The starting design was a 72-residue minibinder that laid two helices against a largely helical face of the bacterial nucleoid occlusion factor SlmA. The structures and effects described here were not measured, but come from computational predictions scored at the interface.

Target sequence: MRDRVVDAAVRLTTETGWSKVTMARLADEVGVSRQTVYNEVGTKAGLAEAMILRELDRFLATVTLAFDEHPDDLVEAIRGSSRAVLEVAPSNPLLHAVVSATHGADTELLPLLTTHAGSLLSAAKAVIVERIAPYDVALPAEQVDATIDMVVRVVLSHVMQPSGPAERTADQVAWIVARVLG

Starting binder sequence: DDDDDLDEIFKEAKKFFDDYDKFLEKIVKEILKADEDGDDEEKKKLKKKLIYLFDLQYQYIFLFLILIIKKN

Predicted complex (target, then binder):
Amino acid sequence: MRDRVVDAAVRLTTETGWSKVTMARLADEVGVSRQTVYNEVGTKAGLAEAMILRELDRFLATVTLAFDEHPDDLVEAIRGSSRAVLEVAPSNPLLHAVVSATHGADTELLPLLTTHAGSLLSAAKAVIVERIAPYDVALPAEQVDATIDMVVRVVLSHVMQPSGPAERTADQVAWIVARVLG
Amino acid sequence: DDDDDLDEIFKEAKKFFDDYDKFLEKIVKEILKADEDGDDEEKKKLKKKLIYLFDLQYQYIFLFLILIIKKN
């Protein structure tokens, strides 16, 4: 049931925009009561967090494939995963809604841009940190974490304000990683 | 030596991002307040500042890279 509610929220966000997604519309879309929707996802803010976790699973497959293609080359693993994520990002309904909140009238998703738990930054870092663990990096853990943090910030900046093709941003990310991590 | 210089550069970056993140959170809170108050002009002004913060973050990361290259 919860997955059906979150799937409906993703579809409605894509079709009508996040501001028009309500618990009542979700209930109608799924064919259940508003109380059932509330029991599954809680508030609209809780729904946004659930959508992040669902989109994280989708991005995990993309990231995993890119890392699996470069088991001995962390720089190329990060380049490939960054490029692949950026190529799918324009069609991602959550990211589109966040970009719309920055440039339009809607404000409900702006907290996702901060650094609190459940933010876009924290979710993306969690994915990358997990995938870097098998690589033997000769830097202190704090410096590795800071580098991952900067990589995610570059990718997020591209999502919010693209200044060129995804390949160029992925190359910039690879350049950071090569200079810092070796 | 190079490890000490690199550590200092990372500590400066951490300080920048800590301060940046605090400013970002403040701006987001102010936007939410302006929206609650119905102050569309203040909300619009603050959203332009929010966009500027993303540009600032990107520019700082590029500066960080230049500092790393100069130390090497």

Residues numbered up to 72 belong to the binder, and those above 100 to the target. The binder's first helix ran from Phe10, beside the target's Gln143 and Ala146, past Phe17 and Asp21 at Arg153, to Val28 and Asp35 near Leu110 and Thr107. The second helix ran back, from Lys43 and Lys47 at the target backbone around Gly104, through Gln57 and Ile61 at Arg153, to Leu65 and Ile69 near Ile176 and Trp175. Each mutant was built on the running best and compared with it.

The first mutant, Phe10Tyr/Phe17Tyr, altered two rings on the first helix, one resting on Gln143 and Ala146, the other on Met150 and Arg153. It was predicted to weaken binding greatly, and no reliable bound arrangement emerged. A hydroxyl is costly to bury without a partner, which may have mattered at either site.

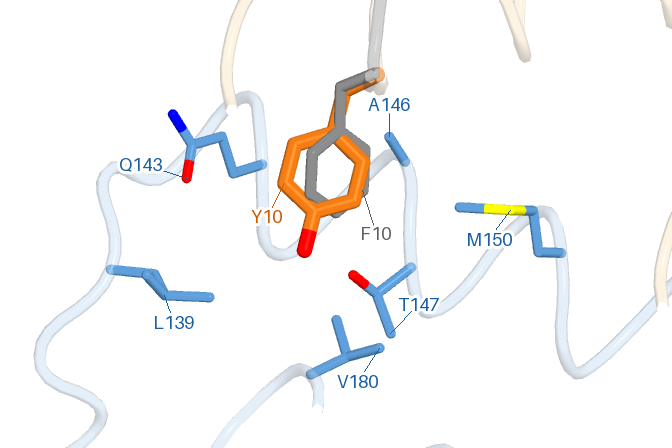
Phe10Tyr near Gln143, Ala146 and Met150, with the old side chain gray, the new one orange and target residues blue. Only one of the repeated predictions is pictured each time, with dashes for its possible hydrogen bonds; the description keeps to bonds found in a majority of the models.

Phe54Thr removed a second-helix ring that lay against Leu113. Predicted binding was essentially unchanged, and the starting design was retained. The threonine only grazed Gln161, while the binder's Glu25 traded His116 for Thr114 and Leu32 reached Pro111. Such adjustments may have offset the loss of the ring.

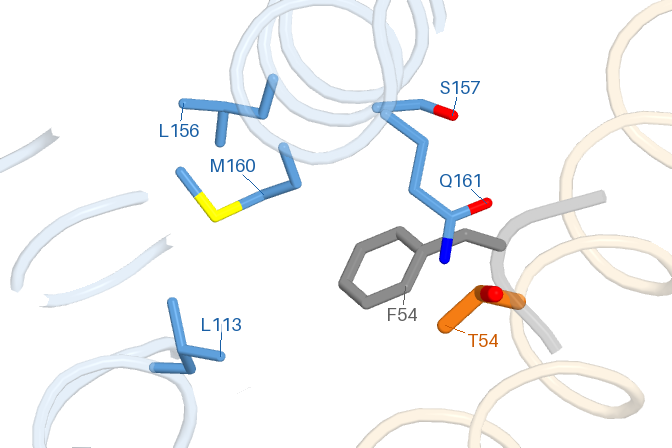
Phe54Thr with the target's Leu113, Met160 and Gln161.

Phe10Leu/Phe54Ser replaced both the ring at Gln143 and Ala146 and the ring at Leu113. This mutant was far inferior by the score and could not be placed with confidence. Since position 54 had tolerated a small polar residue, suspicion fell on Leu10, although serine is not threonine and neither mutation was tested alone.

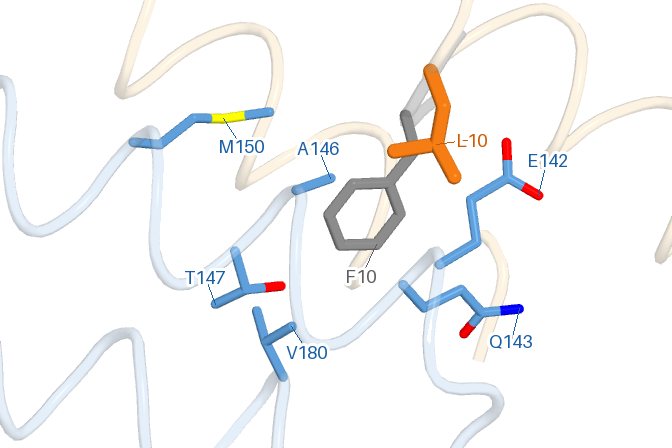
Phe10Leu beside Gln143, Ala146 and Met150 of the target.

In Phe10Thr/Ile68Gln, the same first-helix ring was changed along with a second-helix isoleucine that had no consistent target contact. The pair was predicted to impair binding, and its placement was uncertain. Threonine probably covered too little of the surface at Gln143 and Ala146, but the glutamine may have contributed.

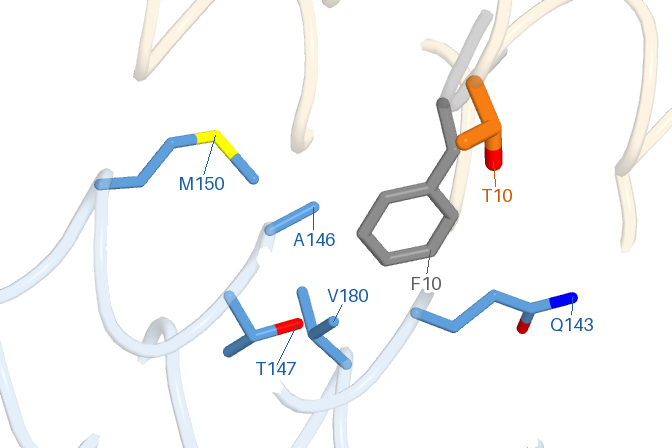
Phe10Thr with the target's Gln143, Ala146 and Thr147.

Ile68Leu changed only the branching of that unengaged isoleucine. The score hardly moved, and the mutation was not kept. Leucine reached Val180, and elsewhere Lys47 met Thr102 and Gln57 hydrogen-bonded to Ser157. Added contacts evidently did not guarantee a better design.

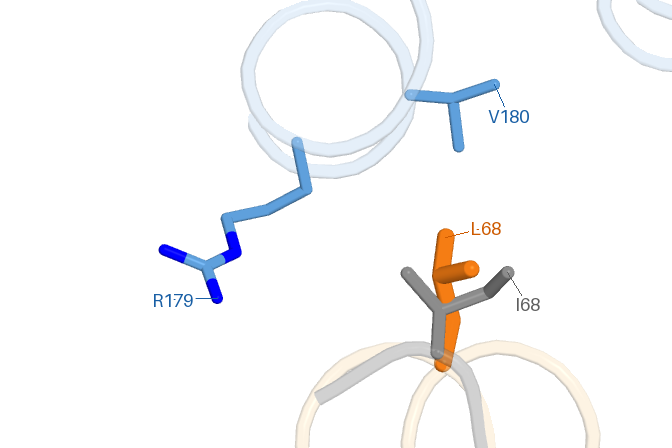
Ile68Leu next to the target's Arg179 and Val180.

Gln57Tyr replaced a second-helix amide that both lay along Arg153 and hydrogen-bonded to it. Binding was predicted to weaken, with no dependable model of the complex. The larger, stiffer tyrosine may have been unable to put its polar group where the flexible glutamine had.

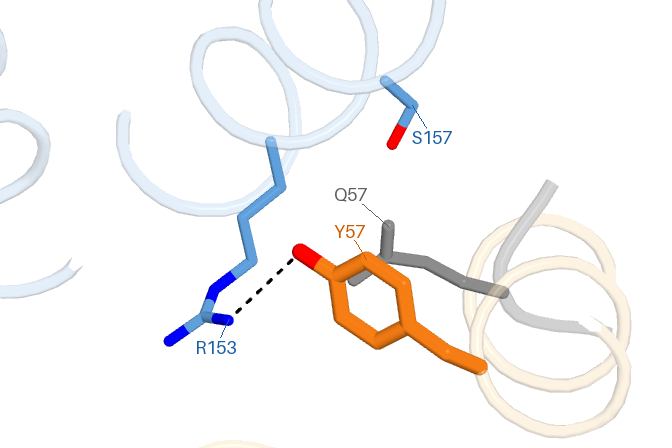
Gln57Tyr with Arg153 and Ser157 of the target.

Leu65Phe enlarged a side chain late in the second helix that touched Ile176. It was predicted to strengthen binding and became the running best. The ring kept Ile176 and also reached Thr147, Met150 and Val180, while the binder's Tyr58 settled against Val154. The likely explanation was that phenylalanine filled a mostly nonpolar hollow that leucine had only partly occupied.

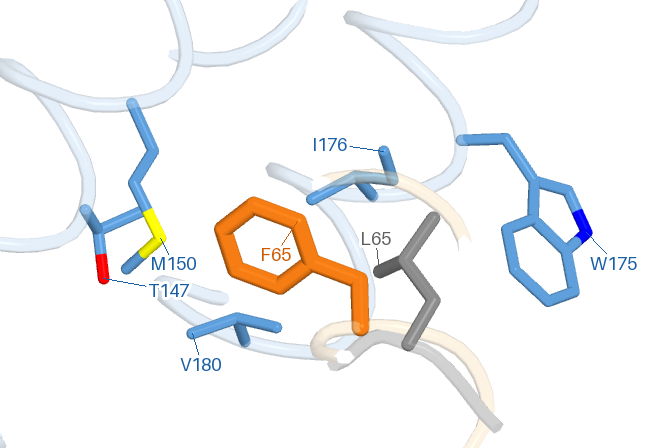
Leu65Phe among the target's Thr147, Met150, Ile176 and Val180.

One turn farther on, Ile69Val shortened a residue in contact with Trp175 and Arg179. The mutant was level with the running best by the score and was set aside. Valine kept both partners, suggesting that the extra carbon of isoleucine did little.

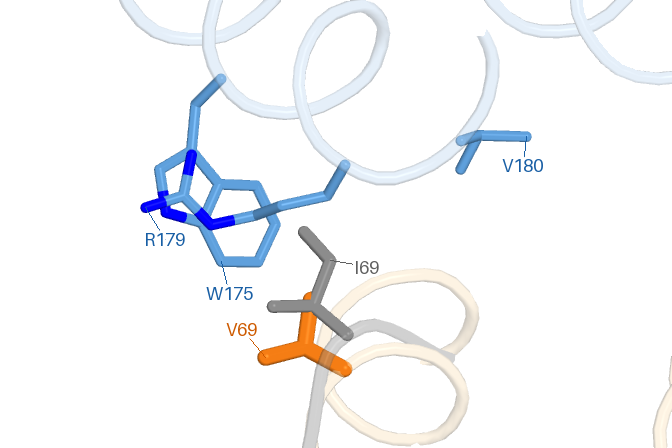
Ile69Val beside the target's Trp175 and Arg179.

Lys43Ile/Ile61Lys altered two second-helix residues. Lys43 had hydrogen-bonded to the backbone of Ala105, and Ile61 had nestled among Met150, Arg153 and Val154. A large loss of binding was predicted, and the binder found no convincing position. A lysine in that greasy site, beside a positive arginine, was the likelier cause, though the isoleucine at 43 also could not make the old hydrogen bond.

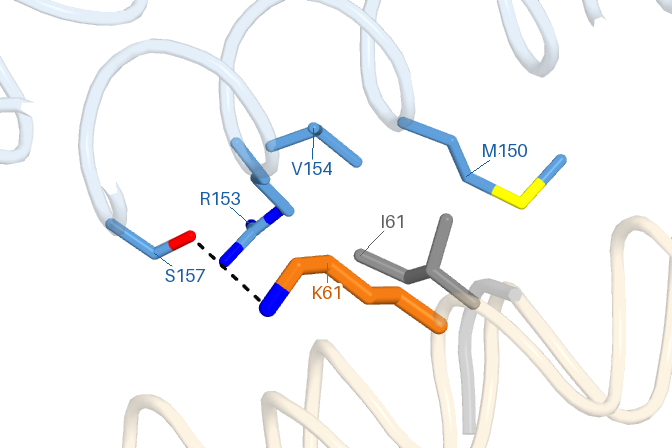
Ile61Lys with the target's Met150, Arg153 and Val154.

Phe10His put a smaller, polar ring in place of the one on Gln143 and Ala146. By the score it was inferior. Histidine held Gln143 but lost Ala146, and the binder's Phe65 and Tyr58 lost Thr147 and Val154, respectively. Aromatic character alone seemed insufficient here.

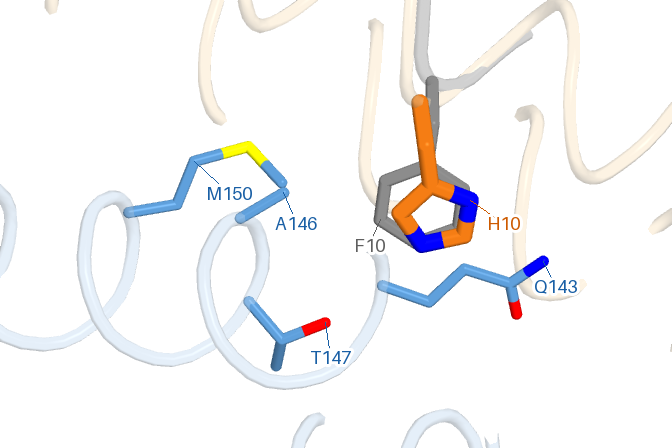
Phe10His near the target's Gln143 and Ala146.

Leu50Thr/Phe64Leu changed a second-helix leucine that by now only brushed Thr102, Leu110 and Leu113, together with a ring that lay on Met150. The combination was predicted to impair binding. Thr50 made no lasting contact, Leu64 still touched Met150, and Lys43 lost its hydrogen bond to Ala105. Both mutations reduced nonpolar bulk, so either could have been responsible.

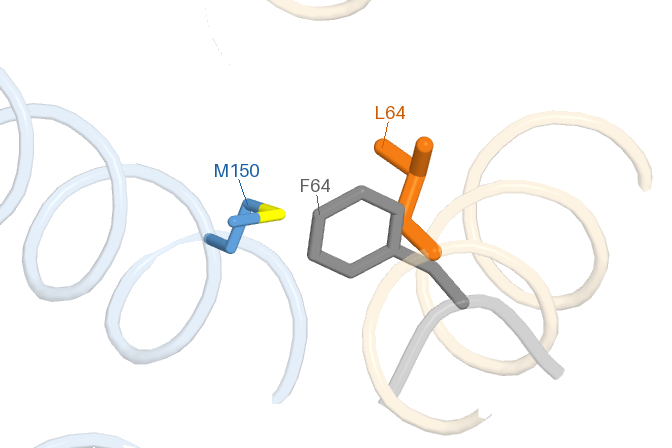
Phe64Leu beside the target's Met150.

Phe10Met offered a flexible, nonpolar chain in place of the ring against Gln143 and Ala146. Weaker binding was predicted. Methionine kept both partners, but the binder's Phe64 lost Met150. Taken with the other substitutions at position 10, this suggested that the site preferred the particular size, flatness and nonpolar surface of phenylalanine.

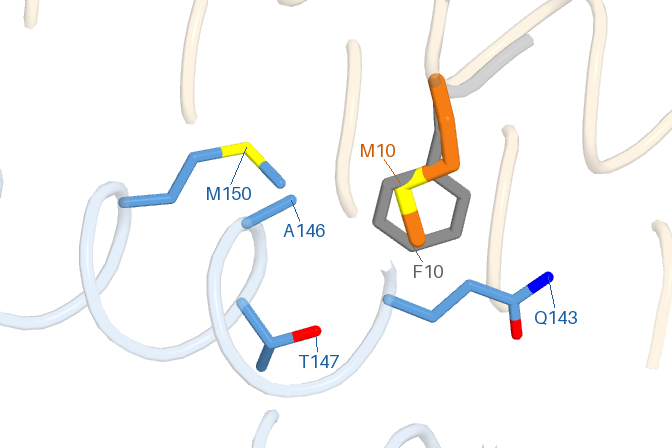
Phe10Met with the target's Gln143, Ala146 and Met150.

Phe17Lys/Tyr20Glu introduced charges on the first helix, where Phe17 covered Met150 and Arg153 and Tyr20 lightly touched Arg153. It was predicted to impair binding severely and gave no trustworthy complex. Although glutamate might suit a neighboring arginine, lysine would bring a like charge and strip the ring from Met150. The two effects could not be separated.

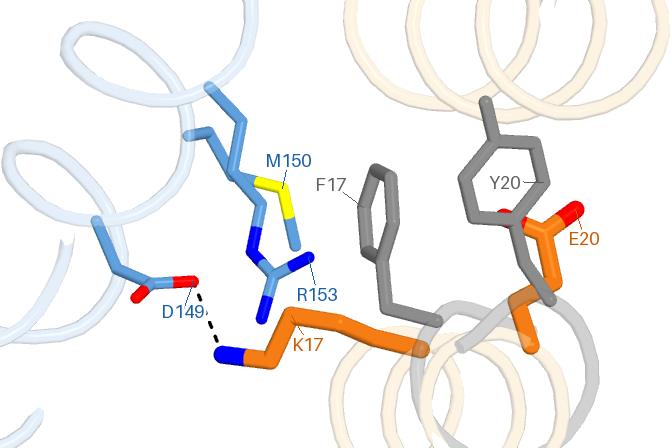
Phe17Lys/Tyr20Glu near the target's Asp149, Met150 and Arg153.

Val28Ile/Lys47Gln changed one residue on each helix. Val28 had rested on Leu110, Pro111 and Thr114, and Lys47 had hydrogen-bonded to the backbone of Ala101, Gly104 and Asp106. Superior by the score, this mutant became the running best, with Phe65 carried along. Ile28 exchanged Pro111 for Leu113. Gln47 kept the bonds to Ala101 and Gly104, gave up Asp106, and lay against Thr102 and His103. Farther along, Ile51 reached Gln161, Phe54 met Ser157, and Gln57 bonded to the backbone of Arg153. A fuller nonpolar fit, or a neutral amide that is easier to bury than a charge, could explain the gain, but neither mutation could be credited alone.

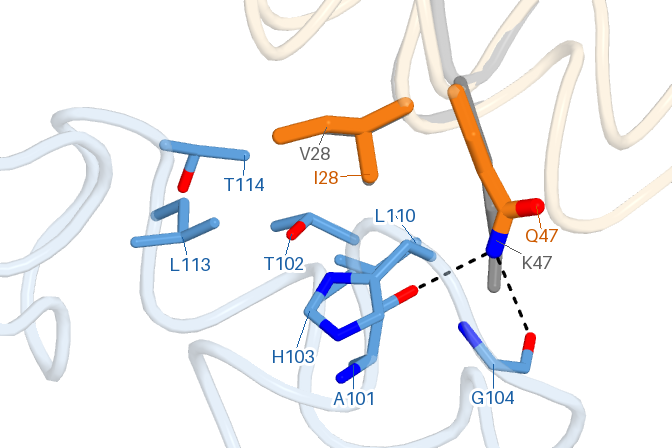
Val28Ile/Lys47Gln with the target's Ala101 to Gly104, Leu110, Leu113 and Thr114.

Glu25Asp/Lys29Glu shortened a first-helix acid that hydrogen-bonded to His116 and reversed the charge of a lysine with no regular target contact. No appreciable change in binding was predicted, so neither mutation was adopted. Asp25 touched Thr114, Thr115 and His116 and hydrogen-bonded to the side chain and backbone of Thr115, while Glu29 remained unengaged. This loop apparently accepted alternative polar arrangements.

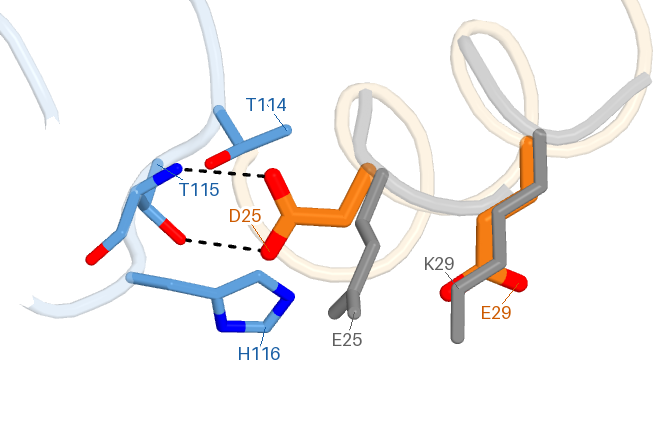
Glu25Asp/Lys29Glu near the target's Thr114, Thr115 and His116.

Phe17Tyr, now on its own, added a hydroxyl to the ring over Met150 and Arg153. It was far inferior by the score. Tyrosine kept both partners, but Ile51 lost Gln161, and Phe54 lost Leu156 and its backbone hydrogen bond to Ser157, while new contacts formed near the binder's C terminus. The local contacts did not explain so large a penalty. An awkwardly buried hydroxyl may have shifted the binder, and this mutation might also have sufficed to account for the Phe10Tyr/Phe17Tyr result.

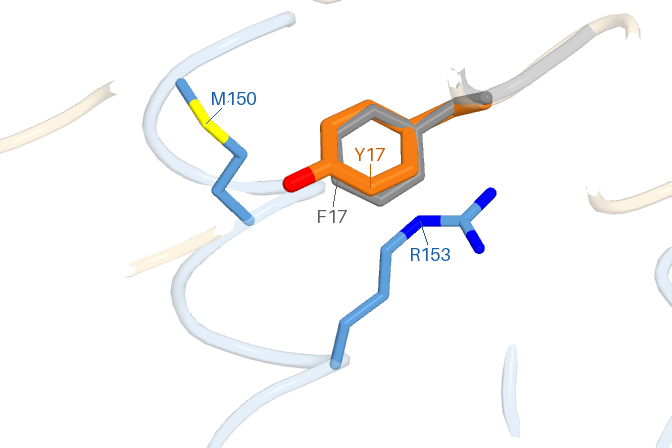
Phe17Tyr with the target's Met150 and Arg153.

Asp21Phe replaced a first-helix acid that touched Thr115 and formed a salt bridge with Arg153. The mutation was predicted to weaken binding. The ring lay on Thr114 instead, the salt bridge disappeared, and Glu25 lost its hold on His116. Added nonpolar contact apparently could not repay the loss of the charge pair.

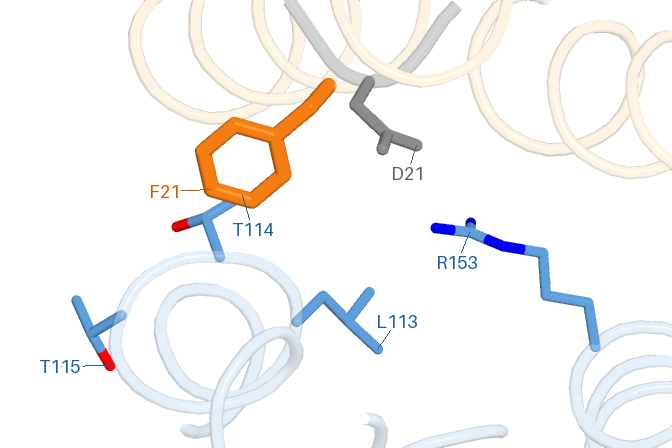
Asp21Phe among the target's Thr114, Thr115 and Arg153.

The best design overall was Val28Ile/Lys47Gln/Leu65Phe, which was far superior to the start by the score and had a confidently predicted interface.

Final binder sequence: DDDDDLDEIFKEAKKFFDDYDKFLEKIIKEILKADEDGDDEEKKKLQKKLIYLFDLQYQYIFLFFILIIKKN

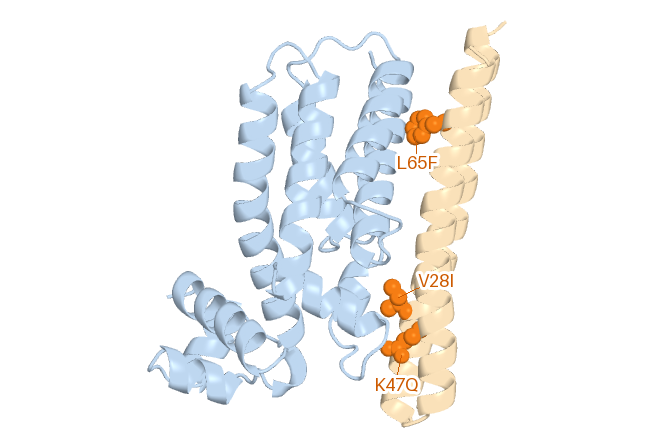
The final complex, with SlmA pale blue, the binder pale orange and the side chains that differ from the start as orange spheres.

The predictions favored a binder that surrounded the target's Met150 with nonpolar side chains: phenylalanines at 10, 17 and 64, isoleucine at 61, and a phenylalanine at 65 large enough to reach from Thr147 to Val180. Beside this core, Arg153 was best served by an acid at 21 and a hydrogen-bonding glutamine at 57. At the other end, the predictions favored the combination of isoleucine at 28, against Leu110 and Leu113, and glutamine at 47, bonded to the target backbone. Positions 25, 29, 54, 68 and 69 tolerated certain substitutions without benefit. The changes to avoid were replacing Phe10, adding even a hydroxyl to Phe17, and exchanging the polar partners of Arg153 for aromatic rings. On the evidence of double mutants only, the predictions also disfavored positive charge at 17 or 61 and the joint loss of bulk at 50 and 64.